The target is a helix-turn-helix domain protein with this sequence: MRSDAFIHDLIDWIDNNIEGRLDLDTVSERAGYSKWHLQRMFKEHTGYPLGEYIRSQKLKKSADRLTTSNEPILNVAISLGFDSQQSFNRSFKRQFGKAPGAWRRSVVQQHSKSLQS

The starting binder is an antibody Fv with this sequence: VH: EVQLVESGGGLVQPGGSLRLSCAASGFLFKVFSMNWVRQAPGKGLEWVGEIKADMYNYTTHYAESVKGRFTISRDDSKNSLYLQMNSLKTEDTAVYYCARTDRHTDDYGLMSNSIGPWGQGTTVTVSS VL: DIVMTQTPLSLSVTPGQPASISCKSSQSLVNSNGKNLLNWVLQKPGQSPQRLIYEASKRDSGVPDRFSGSGSGTDFTLKISRVEAEDVGVYYCMQTLDLVTFGQGTKLEIK

Structure prediction before any mutation:
Amino acid sequence: MRSDAFIHDLIDWIDNNIEGRLDLDTVSERAGYSKWHLQRMFKEHTGYPLGEYIRSQKLKKSADRLTTSNEPILNVAISLGFDSQQSFNRSFKRQFGKAPGAWRRSVVQQHSKSLQS
Amino acid sequence: EVQLVESGGGLVQPGGSLRLSCAASGFLFKVFSMNWVRQAPGKGLEWVGEIKADMYNYTTHYAESVKGRFTISRDDSKNSLYLQMNSLKTEDTAVYYCARTDRHTDDYGLMSNSIGPWGQGTTVTVSS
Amino acid sequence: DIVMTQTPLSLSVTPGQPASISCKSSQSLVNSNGKNLLNWVLQKPGQSPQRLIYEASKRDSGVPDRFSGSGSGTDFTLKISRVEAEDVGVYYCMQTLDLVTFGQGTKLEIK
């Protein structure tokens, strides 16, 4: 299997298995490479450190859950493996430009405007 | 090899609409933010806007000159980037390029970005 | 918006001689990681733009070592140590710190 095709399949697997506490050890075991080798391959093909990619996908999943449920923000953060709501809020804002609460409100506001048109 | 191929340019009257496409190949399109850049005849390069990668929930940003008239979208399943242009003006006449946002990570994990590779461009002419 | 100002806007150079292009930004281009988000782009006649330099001083793959970038903060320079006929075109500096803006371009011609 060519390395670009392998990394493509790995990304699809990560994206479909991001629930819970998916971590680098689990991804490396699934991939059949040492953590060091996998991280280097991933960075070469994507420009991202693998750990940053995993965290970014957790944050993306959280953004979806914040708008499709009324779950408390803390519950969303803990379910995806964040240690605290403060850590989650900082990481979320860094990625999406808004705090989690503001994100939830902005999507509700967009739905209202869409229905008006 | 990385390829970006724009299409959909043509002649359109002021007030009209046009949709541009950019077909991407040779890289993992889903993980890269993408840009539209234009160049009016005899003029320099002007950034039109961006759409962020899937991990950033496809957030978009636009140059002030096109905000409200242009919409950037993407379809990762088709490796395609789009530019919907509405309420076109004669000053929108340009060659339109798509370009990838690259990320660079040093040995300490510290990141930067740049723009490239670029497509070959497609020409839009807005004229009566 | 971050304004990018290039000088000169036009250069005419004898083959084999050096060339130097200045780019100044209206505010610092250093990101939170200490990287200068300044790029140099070349557009050869009839071609699409191509990246030459990123992070102010790093050459893109395949770019000859006669091209070098330097500078930090708000003042940046692109140098070509020995200009060749294939270097003809328009050179743009470009920032990617806050959205994207280009300098006006510098047209390089051969005498």

The site is mostly helical, with a loop running through target Gly47, Tyr48 and Pro49. It mixes aromatic residues, including Tyr53 and Trp103, with charged ones such as Asp15, Lys43, Glu52 and Lys60. The starting antibody meets it with all three CDR loops of its heavy chain.

Antibody residues are marked HC (heavy chain) or LC (light chain) and are numbered sequentially along each chain. All structures here are computed, and every gain, loss or lack of change is likewise an estimate rather than a measurement. Each mutant is built from and compared with the current lead, the best design so far, which at first is the starting antibody.

## Mutant 1: HC D54E

HC Asp54, in CDR-H2, rests against target Lys60 and forms a salt bridge with it, while lying near the like charge of target Asp15. With glutamate here, predicted affinity decreases, and the replacement is dropped.

The mutant has no reliable modelled pose, so its contacts are unknown. Glutamate keeps the charge but adds a methylene, which suggests that the exact placement of the carboxylate matters.

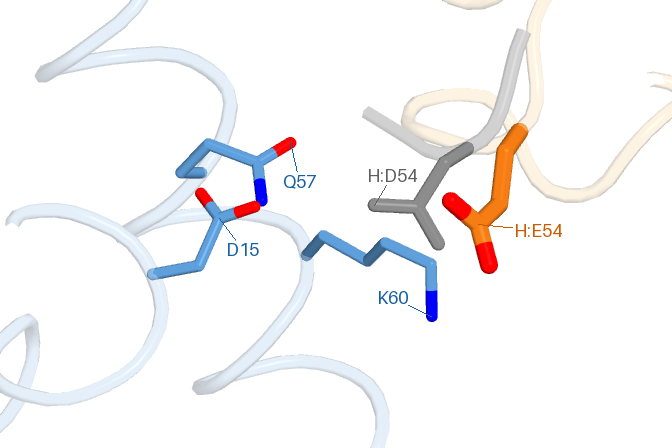
HC D54E beside target Asp15, Gln57 and Lys60, with the old side chain in gray, the new one in orange and target residues in blue. Here and below, any dashes link polar atoms that lie close in one sampled model; some don't hold up in repeat predictions, and the text doesn't count them.

## Mutant 2: HC F32L

HC Phe32, in CDR-H1, lies against target Thr46. Leucine brings a large decrease in predicted affinity and is not kept.

The complex cannot be modelled with confidence. Leucine is still hydrophobic, so the loss may reflect the size or flat shape of the missing ring.

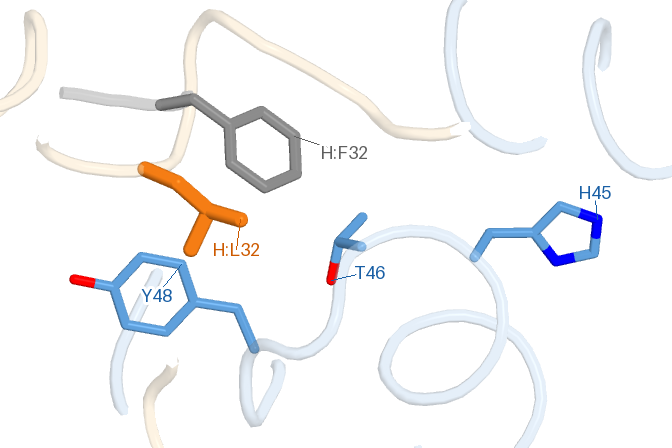
HC F32L with target His45, Thr46 and Tyr48.

## Mutant 3: HC D54I

Isoleucine, branched and nonpolar, replaces the HC aspartate that pairs with target Lys60. Predicted affinity decreases sharply, leaving the current lead in place.

No dependable pose emerges. Isoleucine would relieve any repulsion from target Asp15 but cannot form a salt bridge. Since it fares worse than glutamate, the negative charge appears to be worth more than it costs.

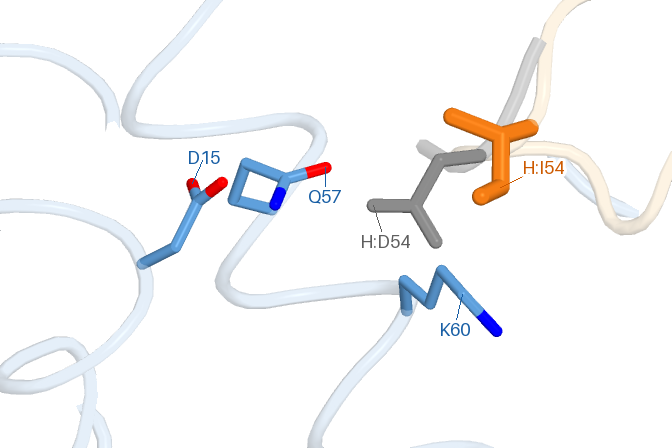
HC D54I with target Asp15, Gln57 and Lys60.

## Mutant 4: HC V31M/M55Y

HC Val31, in CDR-H1, touches target Thr46 and Tyr53. HC Met55, in CDR-H2, sits against target Tyr48, Tyr53 and Ser56, and its backbone hydrogen-bonds to target Gln95. The double replacement greatly decreases predicted affinity and is set aside.

The mutant's placement is uncertain. Both side chains grow and could crowd the surface around target Tyr53, but their effects cannot be separated.

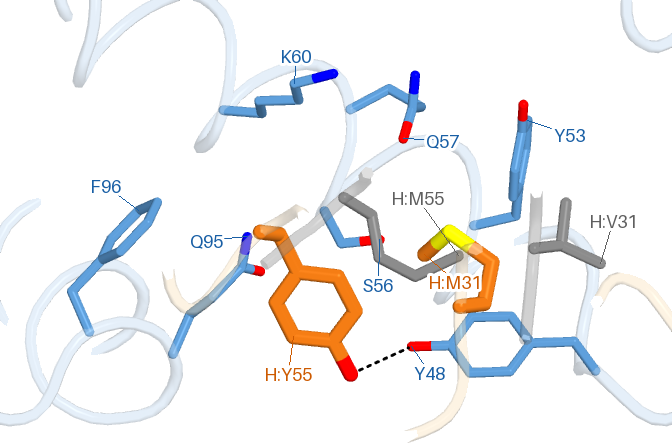
HC V31M/M55Y among target residues including Tyr48, Tyr53, Ser56 and Gln95.

## Mutant 5: HC V31Y

Here HC Val31 alone changes, putting a tyrosine where valine meets target Thr46 and Tyr53. The result is a large decrease in predicted affinity, and the starting antibody remains the current lead.

There is no trustworthy pose to inspect. A plausible inference, consistent with mutant 4, is that this position has room only for a compact side chain.

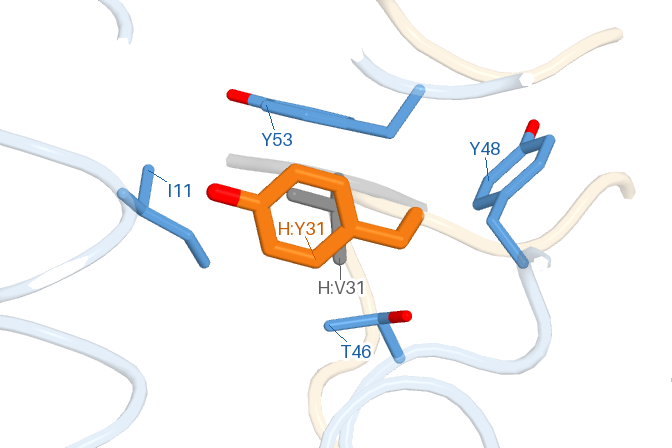
HC V31Y with target Ile11, Thr46, Tyr48 and Tyr53.

## Mutant 6: HC D54A/Y56P

Both replacements fall in CDR-H2, where HC Asp54 pairs with target Lys60 and HC Tyr56 leans on target Gln95. Predicted affinity decreases steeply, so neither is retained.

The new contacts cannot be assigned reliably. Alanine gives up the charge, while proline removes an aromatic ring and restricts the backbone. Either or both could be responsible.

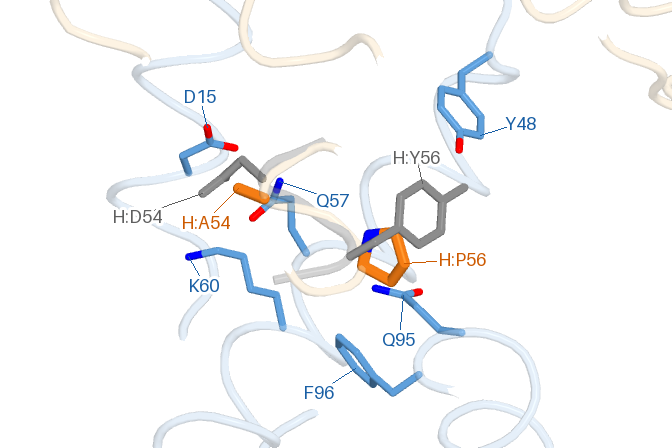
HC D54A/Y56P laid onto the current lead's pose, with target residues including Asp15, Lys60 and Gln95.

## Mutant 7: HC L28P

HC Leu28, in CDR-H1, contacts target His8. With proline in its place, predicted affinity increases, and this mutant becomes the current lead.

HC Pro28 keeps the contact with target His8 and adds Ile11, about one turn along the same helix. Its compact ring probably fits this surface better, and its restricted backbone may also steady the loop.

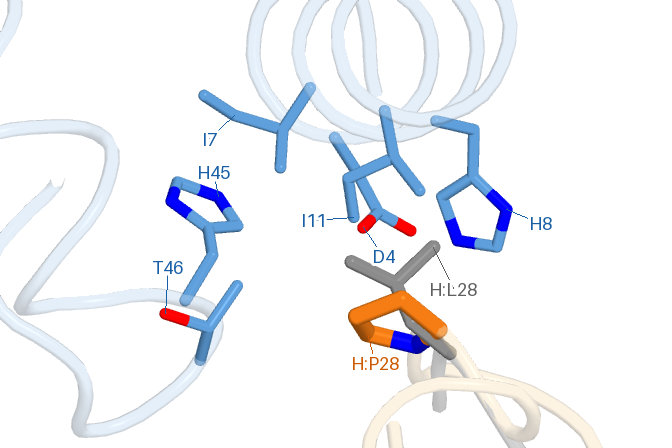
HC L28P with target residues including Ile7, His8 and Ile11.

## Mutant 8: HC K30H

HC Lys30, in CDR-H1, forms a salt bridge with target Asp15. Replacing it with histidine decreases predicted affinity, so lysine stays.

HC His30 makes a hydrogen bond to target Asp15 instead. Elsewhere, HC Val31 trades target Thr46 for Tyr48, and HC Asp107 gains a salt bridge with target Lys43. Histidine is shorter than lysine and mostly uncharged at neutral pH, and the lost charge pair likely outweighs these gains.

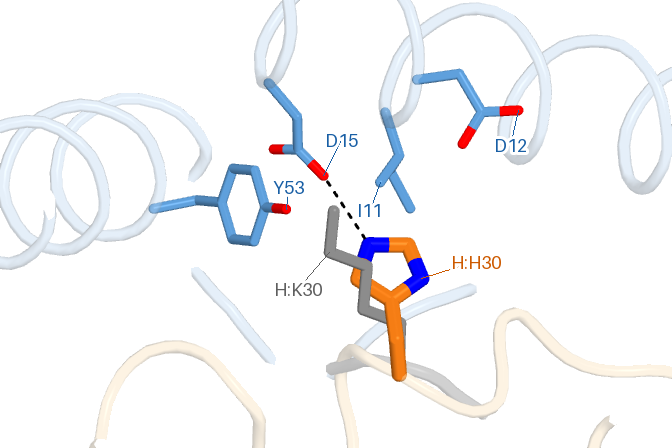
HC K30H with target Ile11, Asp12, Asp15 and Tyr53.

## Mutant 9: HC F32Y/T105V

HC Phe32 touches target Thr46. HC Thr105, in CDR-H3, lies against target Lys43 and Pro49, hydrogen-bonding through its backbone to Lys43 and through its hydroxyl to the backbone of target Gly47. Predicted affinity decreases for the pair, and the current lead stands.

HC Tyr32 keeps its packing and adds hydrogen bonds to the backbone of target His45 and Thr46. HC Val105 loses the bond to target Gly47 but preserves the other contacts. HC Pro28 also reaches target His45, while HC Arg103 loses a hydrogen bond to target Tyr48. The missing threonine hydroxyl may be costly, though neither replacement is tested alone. New hydrogen bonds do not guarantee a better prediction.

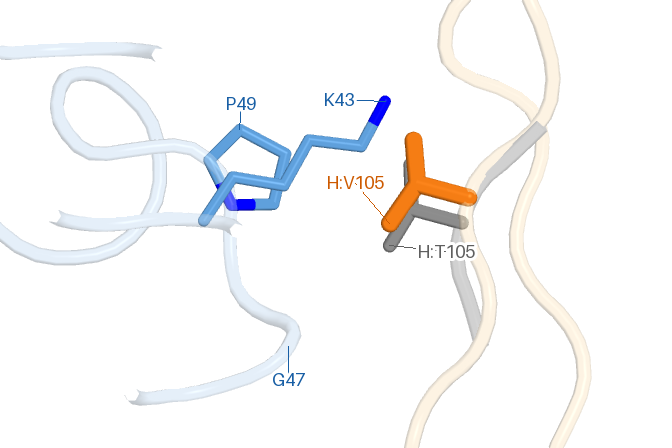
HC T105V with target Lys43, Gly47 and Pro49.

## Mutant 10: HC D54Y/T105D

This mutant changes HC Asp54, the partner of target Lys60, and HC Thr105, which meets target Lys43, Gly47 and Pro49. A large decrease in predicted affinity follows, and both replacements are discarded.

Modelling yields no convincing arrangement of the complex. The result fits the other losses of charge at HC position 54, although an aspartate at HC position 105 could also be unfavorable beside the target's backbone carbonyls.

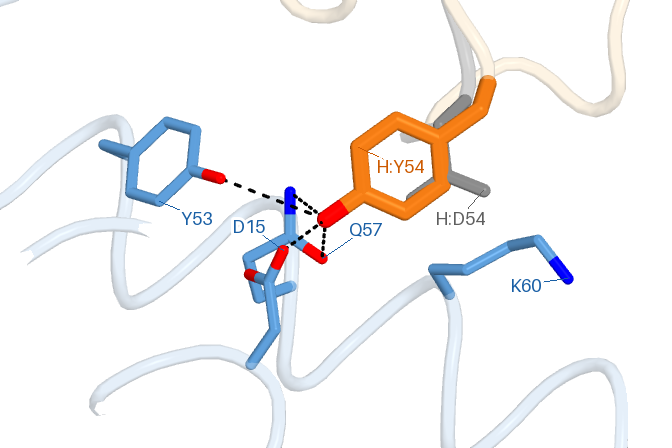
HC D54Y with target Asp15, Tyr53, Gln57 and Lys60.

## Mutant 11: HC N57L

In the current lead, HC Asn57 of CDR-H2 sits against target Phe96 and Trp103. Leucine increases predicted affinity and is carried forward alongside HC L28P.

HC Leu57 retains both aromatic contacts and adds target Lys60. Leucine is close to asparagine in shape but has no amide to strip of water, so it probably suits these rings and the hydrocarbon part of the lysine better.

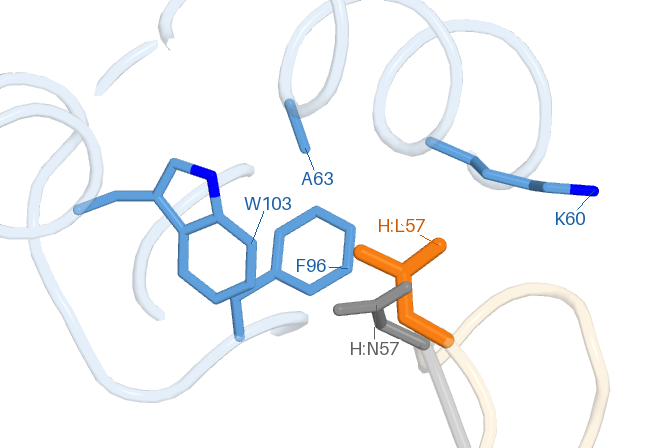
HC N57L with target Lys60, Ala63, Phe96 and Trp103.

## Mutant 12: HC R103V/LC L97Y

HC Arg103, in CDR-H3, contacts target Tyr48 and forms a salt bridge with target Glu52 in the current lead. LC Leu97, in CDR-L3, has no consistent contact with the target. Predicted affinity increases, and both replacements join the current lead.

HC Val103 gives up the salt bridge and nestles against target Gly47 and Tyr48. HC Val31 and HC Met111 now also reach target Tyr48, and HC Lys30 touches target Ile11. The smaller side chain may let the loops settle closer. LC Tyr97 makes no lasting target contact, but an indirect contribution cannot be excluded.

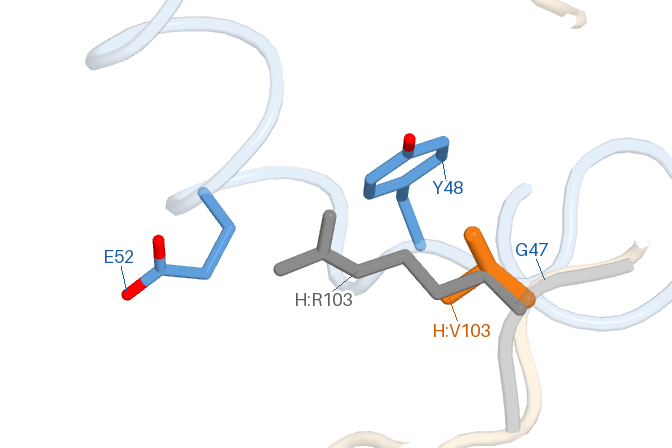
HC R103V with target Gly47, Tyr48 and Glu52.

## Mutant 13: HC K30R/V103R

HC Lys30 touches target Ile11 and pairs with Asp15, while HC Val103 rests on target Gly47 and Tyr48. With arginine at both positions, predicted affinity decreases greatly, and the current lead is unchanged.

HC Arg30 forms salt bridges with target Asp12 and Asp15 but leaves Ile11. HC Arg103 keeps valine's contacts and pairs with target Glu52, while HC Val31 and HC Met111 lose target Tyr48. The packing gained in mutant 12 is thus undone, which suggests that it matters more than extra salt bridges. Neither arginine can be blamed alone.

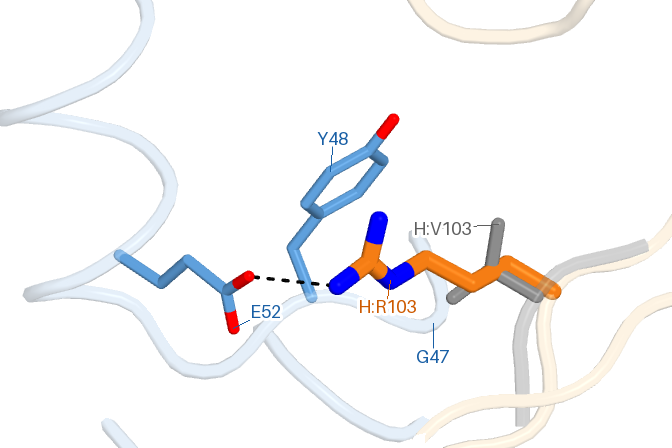
HC V103R with target Gly47, Tyr48 and Glu52.

## Mutant 14: HC P28L/M111F

HC Pro28 contacts target His8 and Ile11, and HC Met111, in CDR-H3, lies against target Tyr48 and Glu52. Together the replacements sharply decrease predicted affinity, and neither is kept.

HC Leu28 touches target Ile7 and His8, while HC Phe111 touches target Pro49 and Glu52. Target Ile11 and Tyr48 lose these partners, along with HC Lys30 and HC Val31, respectively. Mutant 7 suggests that removing proline explains some of the loss, but the share due to phenylalanine is unknown.

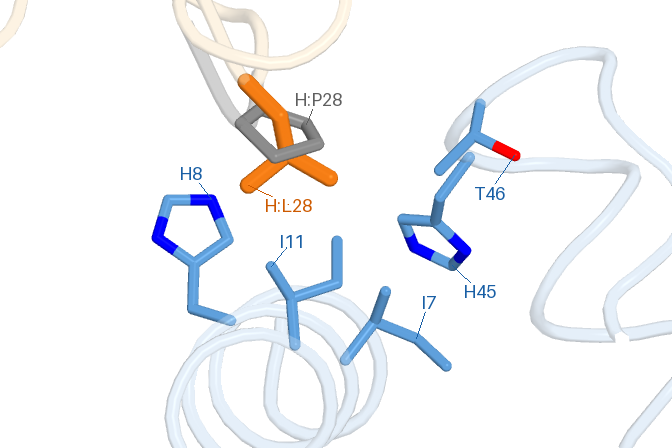
HC P28L with target residues including Ile7, His8 and Ile11.

## The resulting design

The best design is mutant 12, which carries HC L28P/N57L/R103V and LC L97Y. Its predicted affinity is far higher than that of the starting antibody.

Its sequence is: VH: EVQLVESGGGLVQPGGSLRLSCAASGFPFKVFSMNWVRQAPGKGLEWVGEIKADMYLYTTHYAESVKGRFTISRDDSKNSLYLQMNSLKTEDTAVYYCARTDVHTDDYGLMSNSIGPWGQGTTVTVSS VL: DIVMTQTPLSLSVTPGQPASISCKSSQSLVNSNGKNLLNWVLQKPGQSPQRLIYEASKRDSGVPDRFSGSGSGTDFTLKISRVEAEDVGVYYCMQTYDLVTFGQGTKLEIK

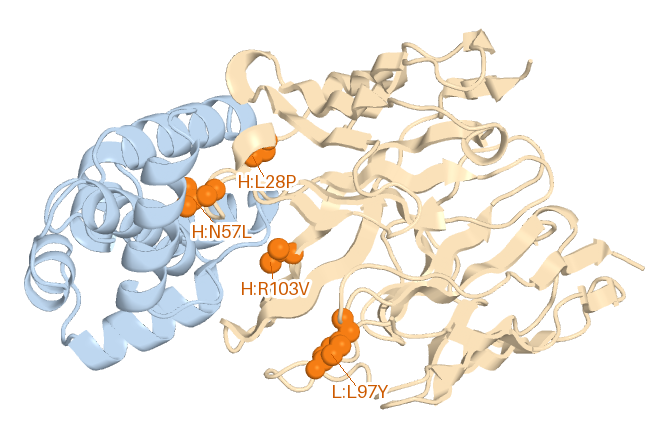
The whole final complex, with the target in pale blue, the antibody in pale orange and the side chains that differ from the start as orange spheres.

## What this target wants

The predictions favor a heavy-chain interface that fits closely around target Ile11 and Tyr48. Compact nonpolar side chains suit this surface: HC Pro28, HC Val31 and probably HC Val103, supported by flexible methionines at HC positions 55 and 111. Leucine is preferred to asparagine at HC position 57, against target Phe96 and Trp103, and phenylalanine to leucine at HC position 32, against target Thr46.

The favored polar contacts are HC Lys30 with target Asp15, HC Asp54 with target Lys60, and probably the HC Thr105 hydroxyl with the backbone of target Gly47. The predictions argue against lengthening or neutralizing HC Asp54, putting a bulky residue at HC position 31, or adding salt bridges at the expense of close packing on target Ile11 and Tyr48.